# Designing a nanobody against an AbiTii domain-containing protein

The target, an AbiTii domain-containing protein from Eubacteriales: MISSKSEYEDFVVKLLNSIISGEKLTPDLFPKYSEKDFLEVLSQCVTDGLVIGYSMSRVASGDPVGQRTGEPYVTIKGLSYIDSISQAKALDIAKAAESQSIIATLRANIATIASFTAILVSVLANLDRIVHNVQRVLSYLNTP

The starting nanobody, numbered sequentially along its chain: EVQLVESGGGLVQAGGSLRLSCVASGIKLGDYLGAWYRQPPGNERDWVATIKGGETKYADSVKGRFTVSRDNAKNTLYLQMNSLEPEDTATYYCWDRNDLIWGQGTLVTVSS

Predicted structure:
Amino acid sequence: MISSKSEYEDFVVKLLNSIISGEKLTPDLFPKYSEKDFLEVLSQCVTDGLVIGYSMSRVASGDPVGQRTGEPYVTIKGLSYIDSISQAKALDIAKAAESQSIIATLRANIATIASFTAILVSVLANLDRIVHNVQRVLSYLNTP
Amino acid sequence: EVQLVESGGGLVQAGGSLRLSCVASGIKLGDYLGAWYRQPPGNERDWVATIKGGETKYADSVKGRFTVSRDNAKNTLYLQMNSLEPEDTATYYCWDRNDLIWGQGTLVTVSS
Repeated sequence: MISSKSEYEDFVVKLLNSIISGEKLTPDLFPKYSEKDFLEVLSQCVTDGLVIGYSMSRVASGDPVGQRTGEPYVTIKGLSYIDSISQAKALDIAKAAESQSIIATLRANIATIASFTAILVSVLANLDRIVHNVQRVLSYLNTP
Repeated sequence: EVQLVESGGGLVQAGGSLRLSCVASGIKLGDYLGAWYRQPPGNERDWVATIKGGETKYADSVKGRFTVSRDNAKNTLYLQMNSLEPEDTATYYCWDRNDLIWGQGTLVTVSS
């Protein structure tokens, strides 16, 4: 059963690419799905003008059936559909990479703060010696 | 070229029997789904029977009266129709799901 927009889109892209590659389009290419699901998607592809080469209809139960009418091919509209899905997936990948970059930046900043904090703690722990040494140096600079 | 040719239809009296044949060429019927549909005059096509890998399924209206079978050596799908009723009058079609093709149909007329 097709249960999401993304799943439907993946089905359509695979169906169109099978036709483009010259692979025989059969329900067996989609073993996860029923033959009814395959025919429903093919019917929608034909209705939407993505594919030429099939005539789709319905039987008395409402179930789809089809007739190959010639050599199937993907229209310009079908190619544009594939491109649009590819662009949408590329955008999702870019957003995921941006999120990883942000996380990496945060980890680097935390590491920098930890290093600076360690330096501050060291200075504070030795504050008396630092103050004493500065006073001694200042004393030498004021000696005639 | 893929082709399905039905034969065996004709005029028969109610209660009679007919055996329909669907000979495939250019494809192997094999273990994949083969099906019979029928189209009564003035109505939409309706499913009759399916055979897939030796498993058979039938529409409720034909259970116990019709038997679908396959002879892979002859690449032929059969429909044995017994106890025919006038409601069985239709053009009977063979359908191949793998190639999305139909045969030309064979007319069965059942007289009362």

All structures and binding effects described here are predictions; none has been measured.

## Round 1: position 99

The starting nanobody is our first reference, the design to beat. Its Asp99, in the CDR3 loop, forms a salt bridge with the target's Lys24. Is Asp99→Gly predicted to compromise recognition of the target?

Yes, predicted recognition suffers, and the reference stays. The variant has no reliable bound arrangement. Glycine offers Lys24 no polar side chain and may also loosen the loop; either could explain the loss.

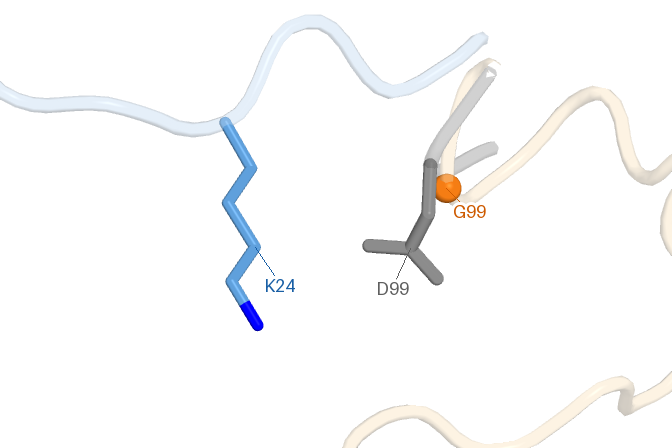
Asp99→Gly beside the target's Lys24, with the old side chain in gray, the new residue in orange and the target in blue. Each close-up shows one of several predicted models, with close polar atoms joined by dashes; the text follows the consensus of the predictions, so the two can differ.

## Round 2: position 97

The binder's Arg97, also in CDR3, rests against the target's helical Glu35 and pairs with its charge. Is the Arg97→Leu variant likely to gain or lose affinity?

It is predicted to gain a great deal, and it becomes the reference. Leucine gives up the salt bridge but lies against the target's Pro27, Glu35, Phe38 and Leu39. Elsewhere, the binder's Lys52 now meets Glu35, and its Leu100 meets Gly66. Despite the nearby acid, this patch is largely hydrophobic, and covering it is probably worth more than an ion pair that must compete with water.

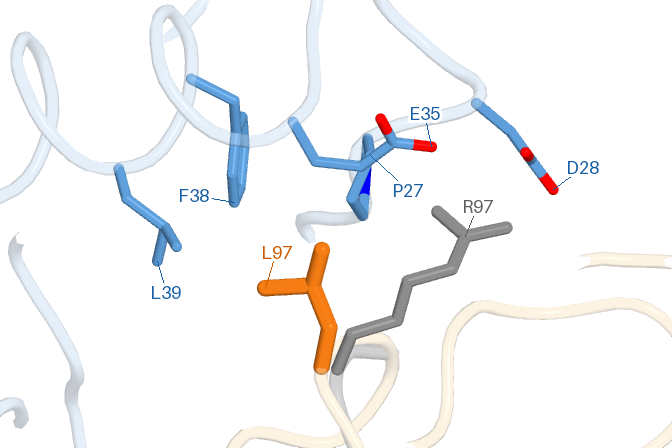
Arg97→Leu among the target's Pro27, Glu35, Phe38 and Leu39.

## Round 3: positions 98 and 100

In CDR3, Asn98 touches the target's Thr26. Leu100 contacts the target's Tyr54, Gly66 and Gln67, and its backbone hydrogen-bonds to that of Arg68. Are Asn98→Tyr and Leu100→Phe together harmful or helpful to the modelled complex?

Helpful, and both enter the reference. Tyr98 extends across Thr26, Pro27 and Asp28, hydrogen-bonding to the last. Phe100 keeps leucine's contacts, leans on Arg68 and reaches the helical Phe38, Leu39 and Leu42. The binder's Trp95 also settles against Gly66. The rings probably cover surface that the smaller residues left open, though we cannot divide the credit between them.

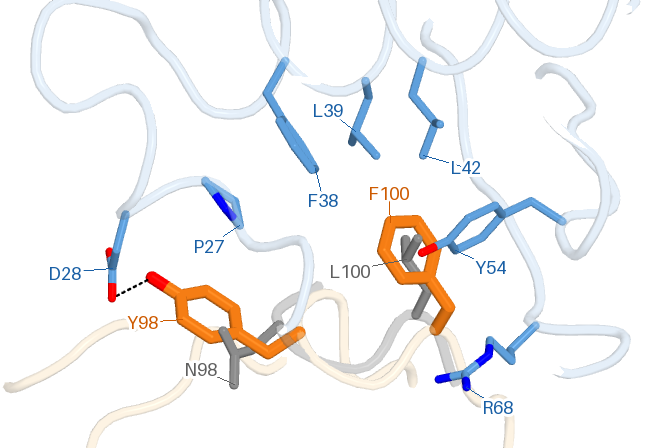
Asn98→Tyr and Leu100→Phe with the target's Pro27, Asp28, Phe38, Leu39, Leu42 and Tyr54.

## Round 4: positions 32 and 52

The binder's Tyr32, in CDR1, makes no lasting contact, while Lys52, in CDR2, now forms a salt bridge with the target's Glu35. Is a variant with Tyr32→Leu and Lys52→Gln predicted to bind worse than the reference?

Yes, much worse, and it is set aside. Its placement on the target is uncertain. Losing the charge that faces Glu35 is a plausible cause, but Leu32 could also be disturbing its loop.

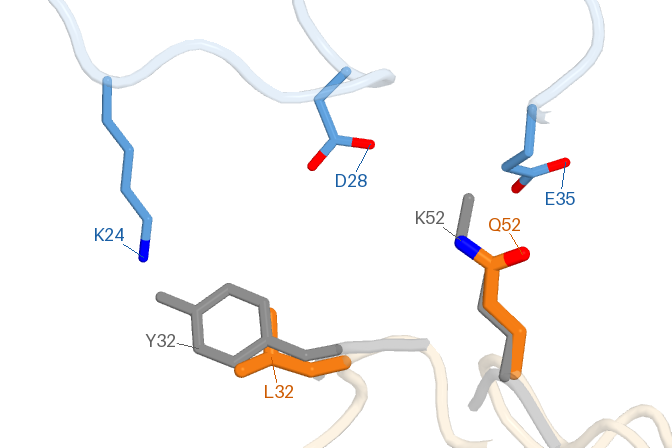
Tyr32→Leu and Lys52→Gln, overlaid on the reference's pose, near the target's Lys24, Asp28 and Glu35.

## Round 5: positions 95, 97, 98 and 100

In CDR3, Trp95 covers the target's Leu39, Val65 and Gly66 and hydrogen-bonds to the Gly66 backbone. Leu97 meets Pro27, Glu35 and Leu39, Tyr98 bonds to Asp28, and Phe100 spans helix and strands. Which way does predicted affinity move with Trp95→Phe, Leu97→Ile, Tyr98→Phe and Phe100→Leu?

Downward, so the reference holds. Phe95 only grazes Gly66, Ile97 loses Pro27, and Phe98 shifts toward the target's Leu25 and Phe38. Leu100 keeps most contacts and adds Met56, while the binder's Ile101 meets Arg68. These swaps look conservative, but they remove the indole NH and tyrosine hydroxyl, whose hydrogen bonds may be part of what is missed.

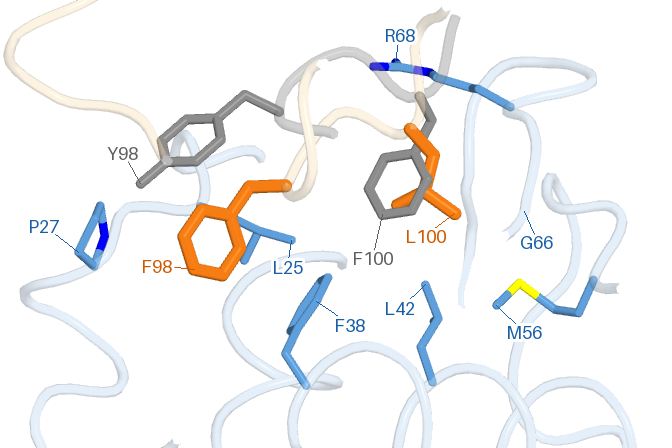
Tyr98→Phe and Phe100→Leu with the target's Leu25, Pro27, Phe38, Leu42 and Met56.

## Round 6: positions 32, 95, 97 and 99

The binder's Trp95 and Leu97 both rest on the target's Leu39, Asp99 pairs with Lys24, and Tyr32 has no regular partner. How does a variant with Tyr32→Thr, Trp95→Ser, Leu97→Lys and Asp99→Glu compare in predicted affinity?

It falls short of the reference and is dropped. Neither Thr32 nor Ser95 engages the target steadily, while Glu99 preserves the Lys24 bridge. Lys97 pairs with Glu35, but the binder's Lys52 loses its own bridge there. The variant seems to uncover hydrophobic surface while merely exchanging one ion pair for another.

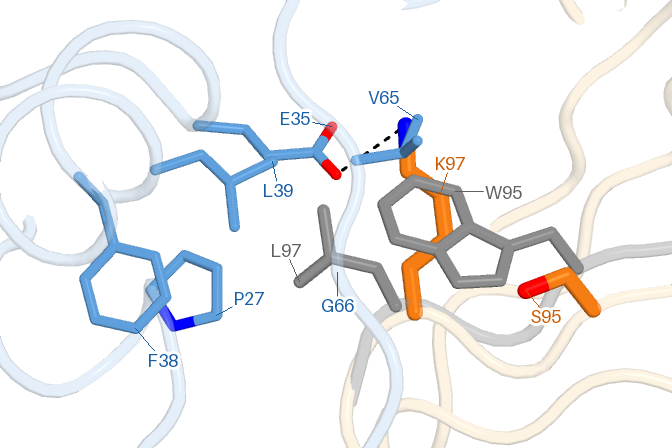
Trp95→Ser and Leu97→Lys with the target's Pro27, Glu35, Leu39, Val65 and Gly66.

## Round 7: position 99

Consider again the salt bridge from the binder's Asp99 to the target's Lys24. Does Asp99→Asn compromise recognition in the prediction?

No, predicted recognition is essentially unaffected, and the reference keeps aspartate. Asn99 hydrogen-bonds to Lys24. Set beside the glycine result, this suggests that a polar side chain is useful here but its charge is dispensable.

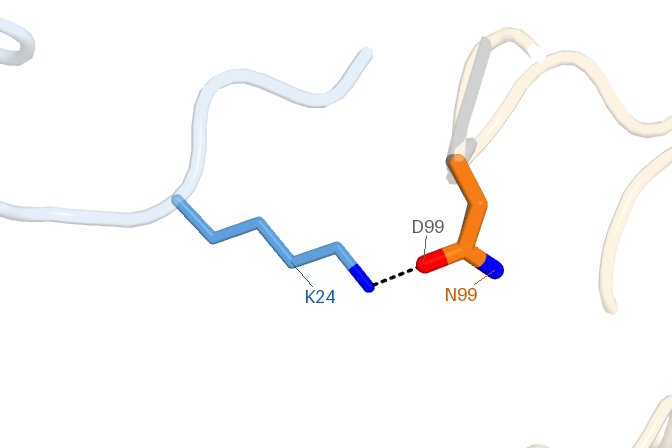
Asp99→Asn beside the target's Lys24.

## Round 8: positions 33, 52, 95 and 97

The binder's Leu33, in CDR1, touches the target's Glu35, as do Lys52 and Leu97, while Trp95 holds Val65 and Gly66. Should we expect Leu33→Tyr, Lys52→Leu, Trp95→Asn and Leu97→Val to gain or lose affinity?

The prediction is a heavy loss, with no dependable docking, and nothing is kept. Removing the charge opposite Glu35 while shrinking the side chains over Leu39 probably strips away too much, though no single mutation can be blamed.

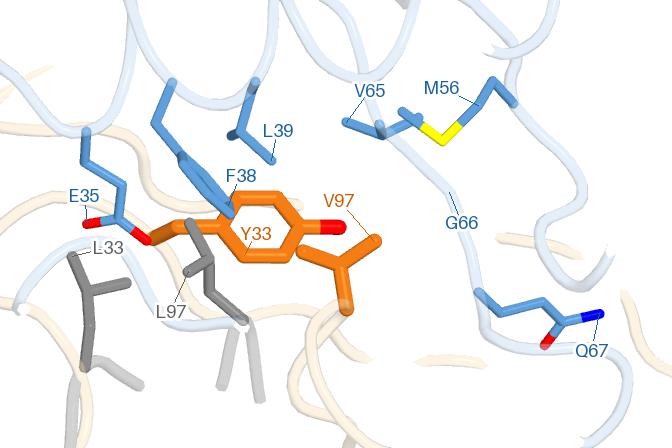
Leu33→Tyr and Leu97→Val with the target's Glu35, Phe38, Leu39 and Val65.

## Round 9: positions 28, 31, 32 and 99

The binder's Lys28, Asp31 and Tyr32, all in CDR1, lack persistent target contacts, and Asp99 pairs with the target's Lys24. Are Lys28→Thr, Asp31→Asn, Tyr32→Asn and Asp99→Asn predicted to harm or help the complex?

They help, and this variant becomes the reference. Asn99 again hydrogen-bonds to Lys24, and the new CDR1 residues still have no steady partner. Since Asp99→Asn alone was neutral, the gain presumably involves CDR1, but the contacts do not explain it.

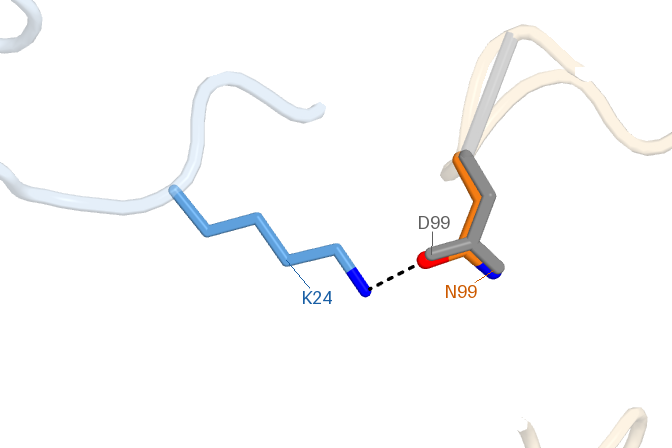
Asp99→Asn, one of this round's mutations, with the target's Lys24.

## Round 10: positions 33, 97, 99 and 100

The binder's Leu33 and Leu97 flank the target's Glu35, Asn99 bonds to Lys24, and Phe100 sits against Phe38, Leu39 and Leu42. Is a variant with Leu33→Ile, Leu97→Lys, Asn99→Glu and Phe100→Tyr expected to bind worse than the reference?

Yes, far worse, and it is discarded. No convincing complex emerges. Lys97 and the hydroxyl of Tyr100 would bring polar groups to hydrophobic surface, a possible cause that this combination cannot isolate.

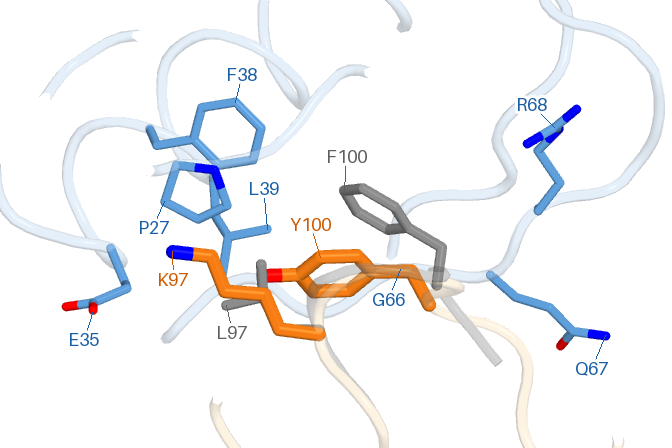
Leu97→Lys and Phe100→Tyr, overlaid on the reference's pose, with the target's Pro27, Glu35, Phe38 and Leu39.

## Round 11: position 97

The binder's Leu97 lies against the target's Pro27, Glu35 and Leu39. In which direction does Leu97→Ala move the computed affinity?

Sharply downward, so leucine stays. Alanine merely brushes Pro27. The earlier gain from replacing arginine therefore seems to need more than removal of a charge: the side chain must be large enough to cover the patch.

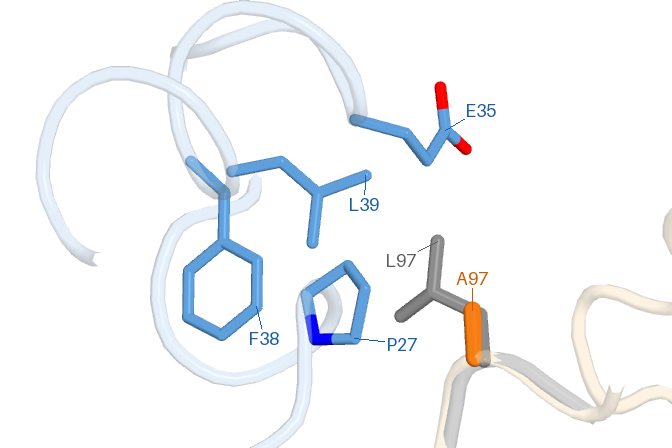
Leu97→Ala with the target's Pro27, Glu35, Phe38 and Leu39.

## Round 12: positions 98 and 100

The binder's Tyr98 lies along the target's Thr26, Pro27 and Asp28, while Phe100 reaches from Leu42 to Tyr54 and Arg68. How does predicted affinity with Tyr98→Phe and Phe100→Ile compare with the reference?

It falls far short, and neither mutation is kept. The bound position becomes uncertain. Phe98 has no hydroxyl for Asp28, and the shorter, β-branched Ile100 may fit poorly where a flat ring sat; either or both could matter.

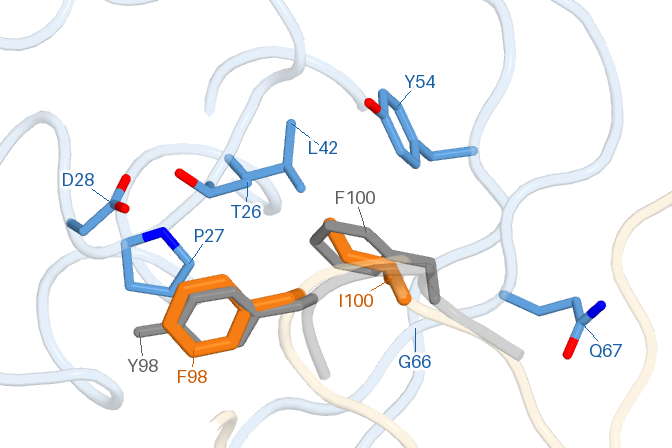
Tyr98→Phe and Phe100→Ile with the target's Thr26, Pro27, Asp28, Leu42 and Tyr54.

## Round 13: position 33

The binder's Leu33 rests on the target's Glu35. Would Leu33→Ile compromise modelled recognition?

No, the prediction is about the same, and the reference retains leucine. Isoleucine makes the same contact, so this position appears to accept either shape. That also makes it an unlikely sole cause of the loss in round 10.

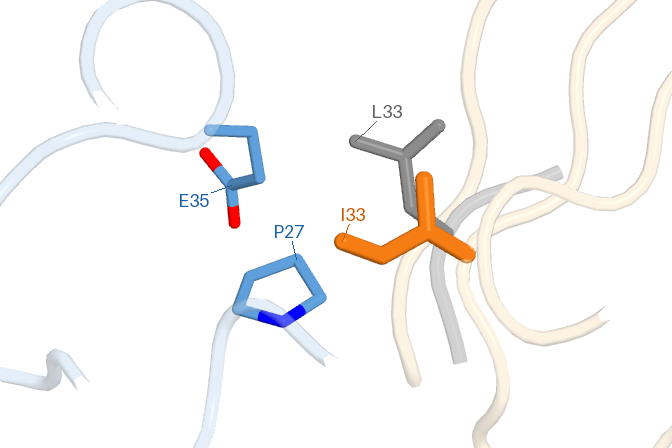
Leu33→Ile near the target's Pro27 and Glu35.

## Round 14: positions 98 and 100

Recall that the binder's Tyr98 hydrogen-bonds to the target's Asp28, and Phe100 lies between Phe38 and Tyr54. Is affinity likely to rise or fall with Tyr98→Lys and Phe100→Ile?

It is predicted to fall steeply, and the reference stands. Lysine could in principle pair with Asp28, but the variant finds no well-defined binding mode. Ile100 is shared with round 12 and so is a suspect, although both variants also give up Tyr98.

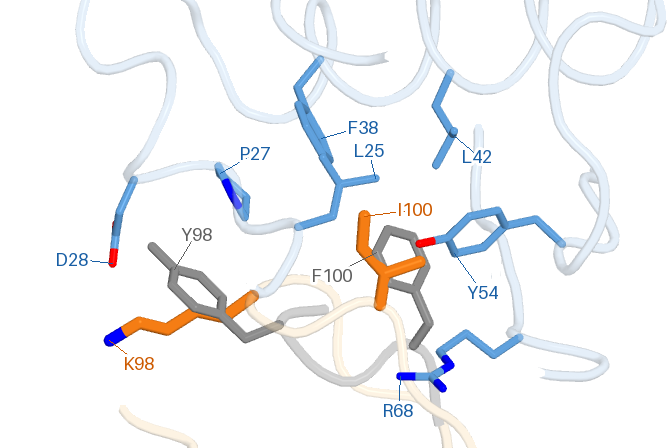
Tyr98→Lys and Phe100→Ile with the target's Pro27, Asp28, Phe38, Leu42 and Tyr54.

## Round 15: positions 32, 97, 98 and 100

The binder's Asn32 has no steady partner, while Leu97, Tyr98 and Phe100 cover the target from Pro27 and Asp28 across to Leu39 and Tyr54. Is Asn32→His with Leu97→Arg, Tyr98→Asn and Phe100→Leu harmful or helpful in the prediction?

Very harmful, and the reference is unchanged. Positions 97, 98 and 100 are back to their starting residues. Arg97 regains the Glu35 bridge but misses Pro27, His32 and Asn98 only skim the target, and Leu100 loses the helix. The binder's Trp95 no longer lies against Gly66, and Trp102 loses its hydrogen bond there. The salt bridge apparently cannot repay so much lost packing.

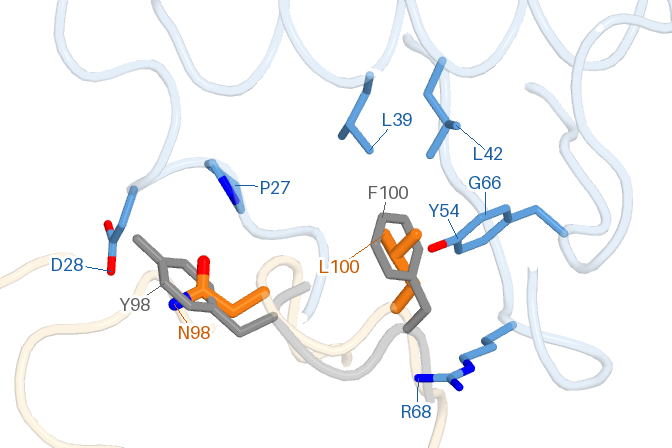
Tyr98→Asn and Phe100→Leu with the target's Pro27, Asp28, Leu39, Leu42 and Tyr54.

## The resulting design

The best design overall comes from round 9: EVQLVESGGGLVQAGGSLRLSCVASGITLGNNLGAWYRQPPGNERDWVATIKGGETKYADSVKGRFTVSRDNAKNTLYLQMNSLEPEDTATYYCWDLYNFIWGQGTLVTVSS

It carries Lys28→Thr, Asp31→Asn, Tyr32→Asn, Arg97→Leu, Asn98→Tyr, Asp99→Asn and Leu100→Phe. It is predicted to bind far better than the starting nanobody, through a confidently modelled interface.

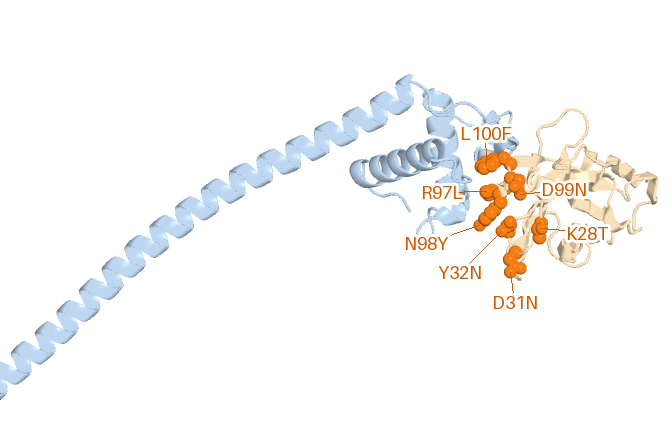
The final complex, with the target in pale blue, the binder in pale orange and side chains that differ from the start as orange spheres.

## What this target wants

The predictions favor a CDR3 that covers the target's hydrophobic surface around Pro27, Phe38, Leu39 and Leu42. The clearest evidence is at binder position 97, where leucine far outdoes both arginine and alanine. They also favor Tyr98, hydrogen-bonded to Asp28, and Phe100, spanning helix and strands, though these only ever change together. Trp95 is retained over Val65 and Gly66, and Lys52 opposite Glu35, each tested only in combinations. Position 99 accepts aspartate or asparagine toward Lys24, and position 33 leucine or isoleucine. Small, neutral polar residues at 28, 31 and 32 are favored as a set, for unclear reasons.

The binder's framework supplies the rest, untested by mutation: Tyr37 on the target's Val59 and Val65, Glu44 through Asp46 around Ala60, and Trp102 along Val65 through Gln67.

The predictions argue against glycine at 99, a charged or tiny residue at 97, and combinations that remove Lys52 or the rings and hydrogen-bonding groups at 95, 98 and 100.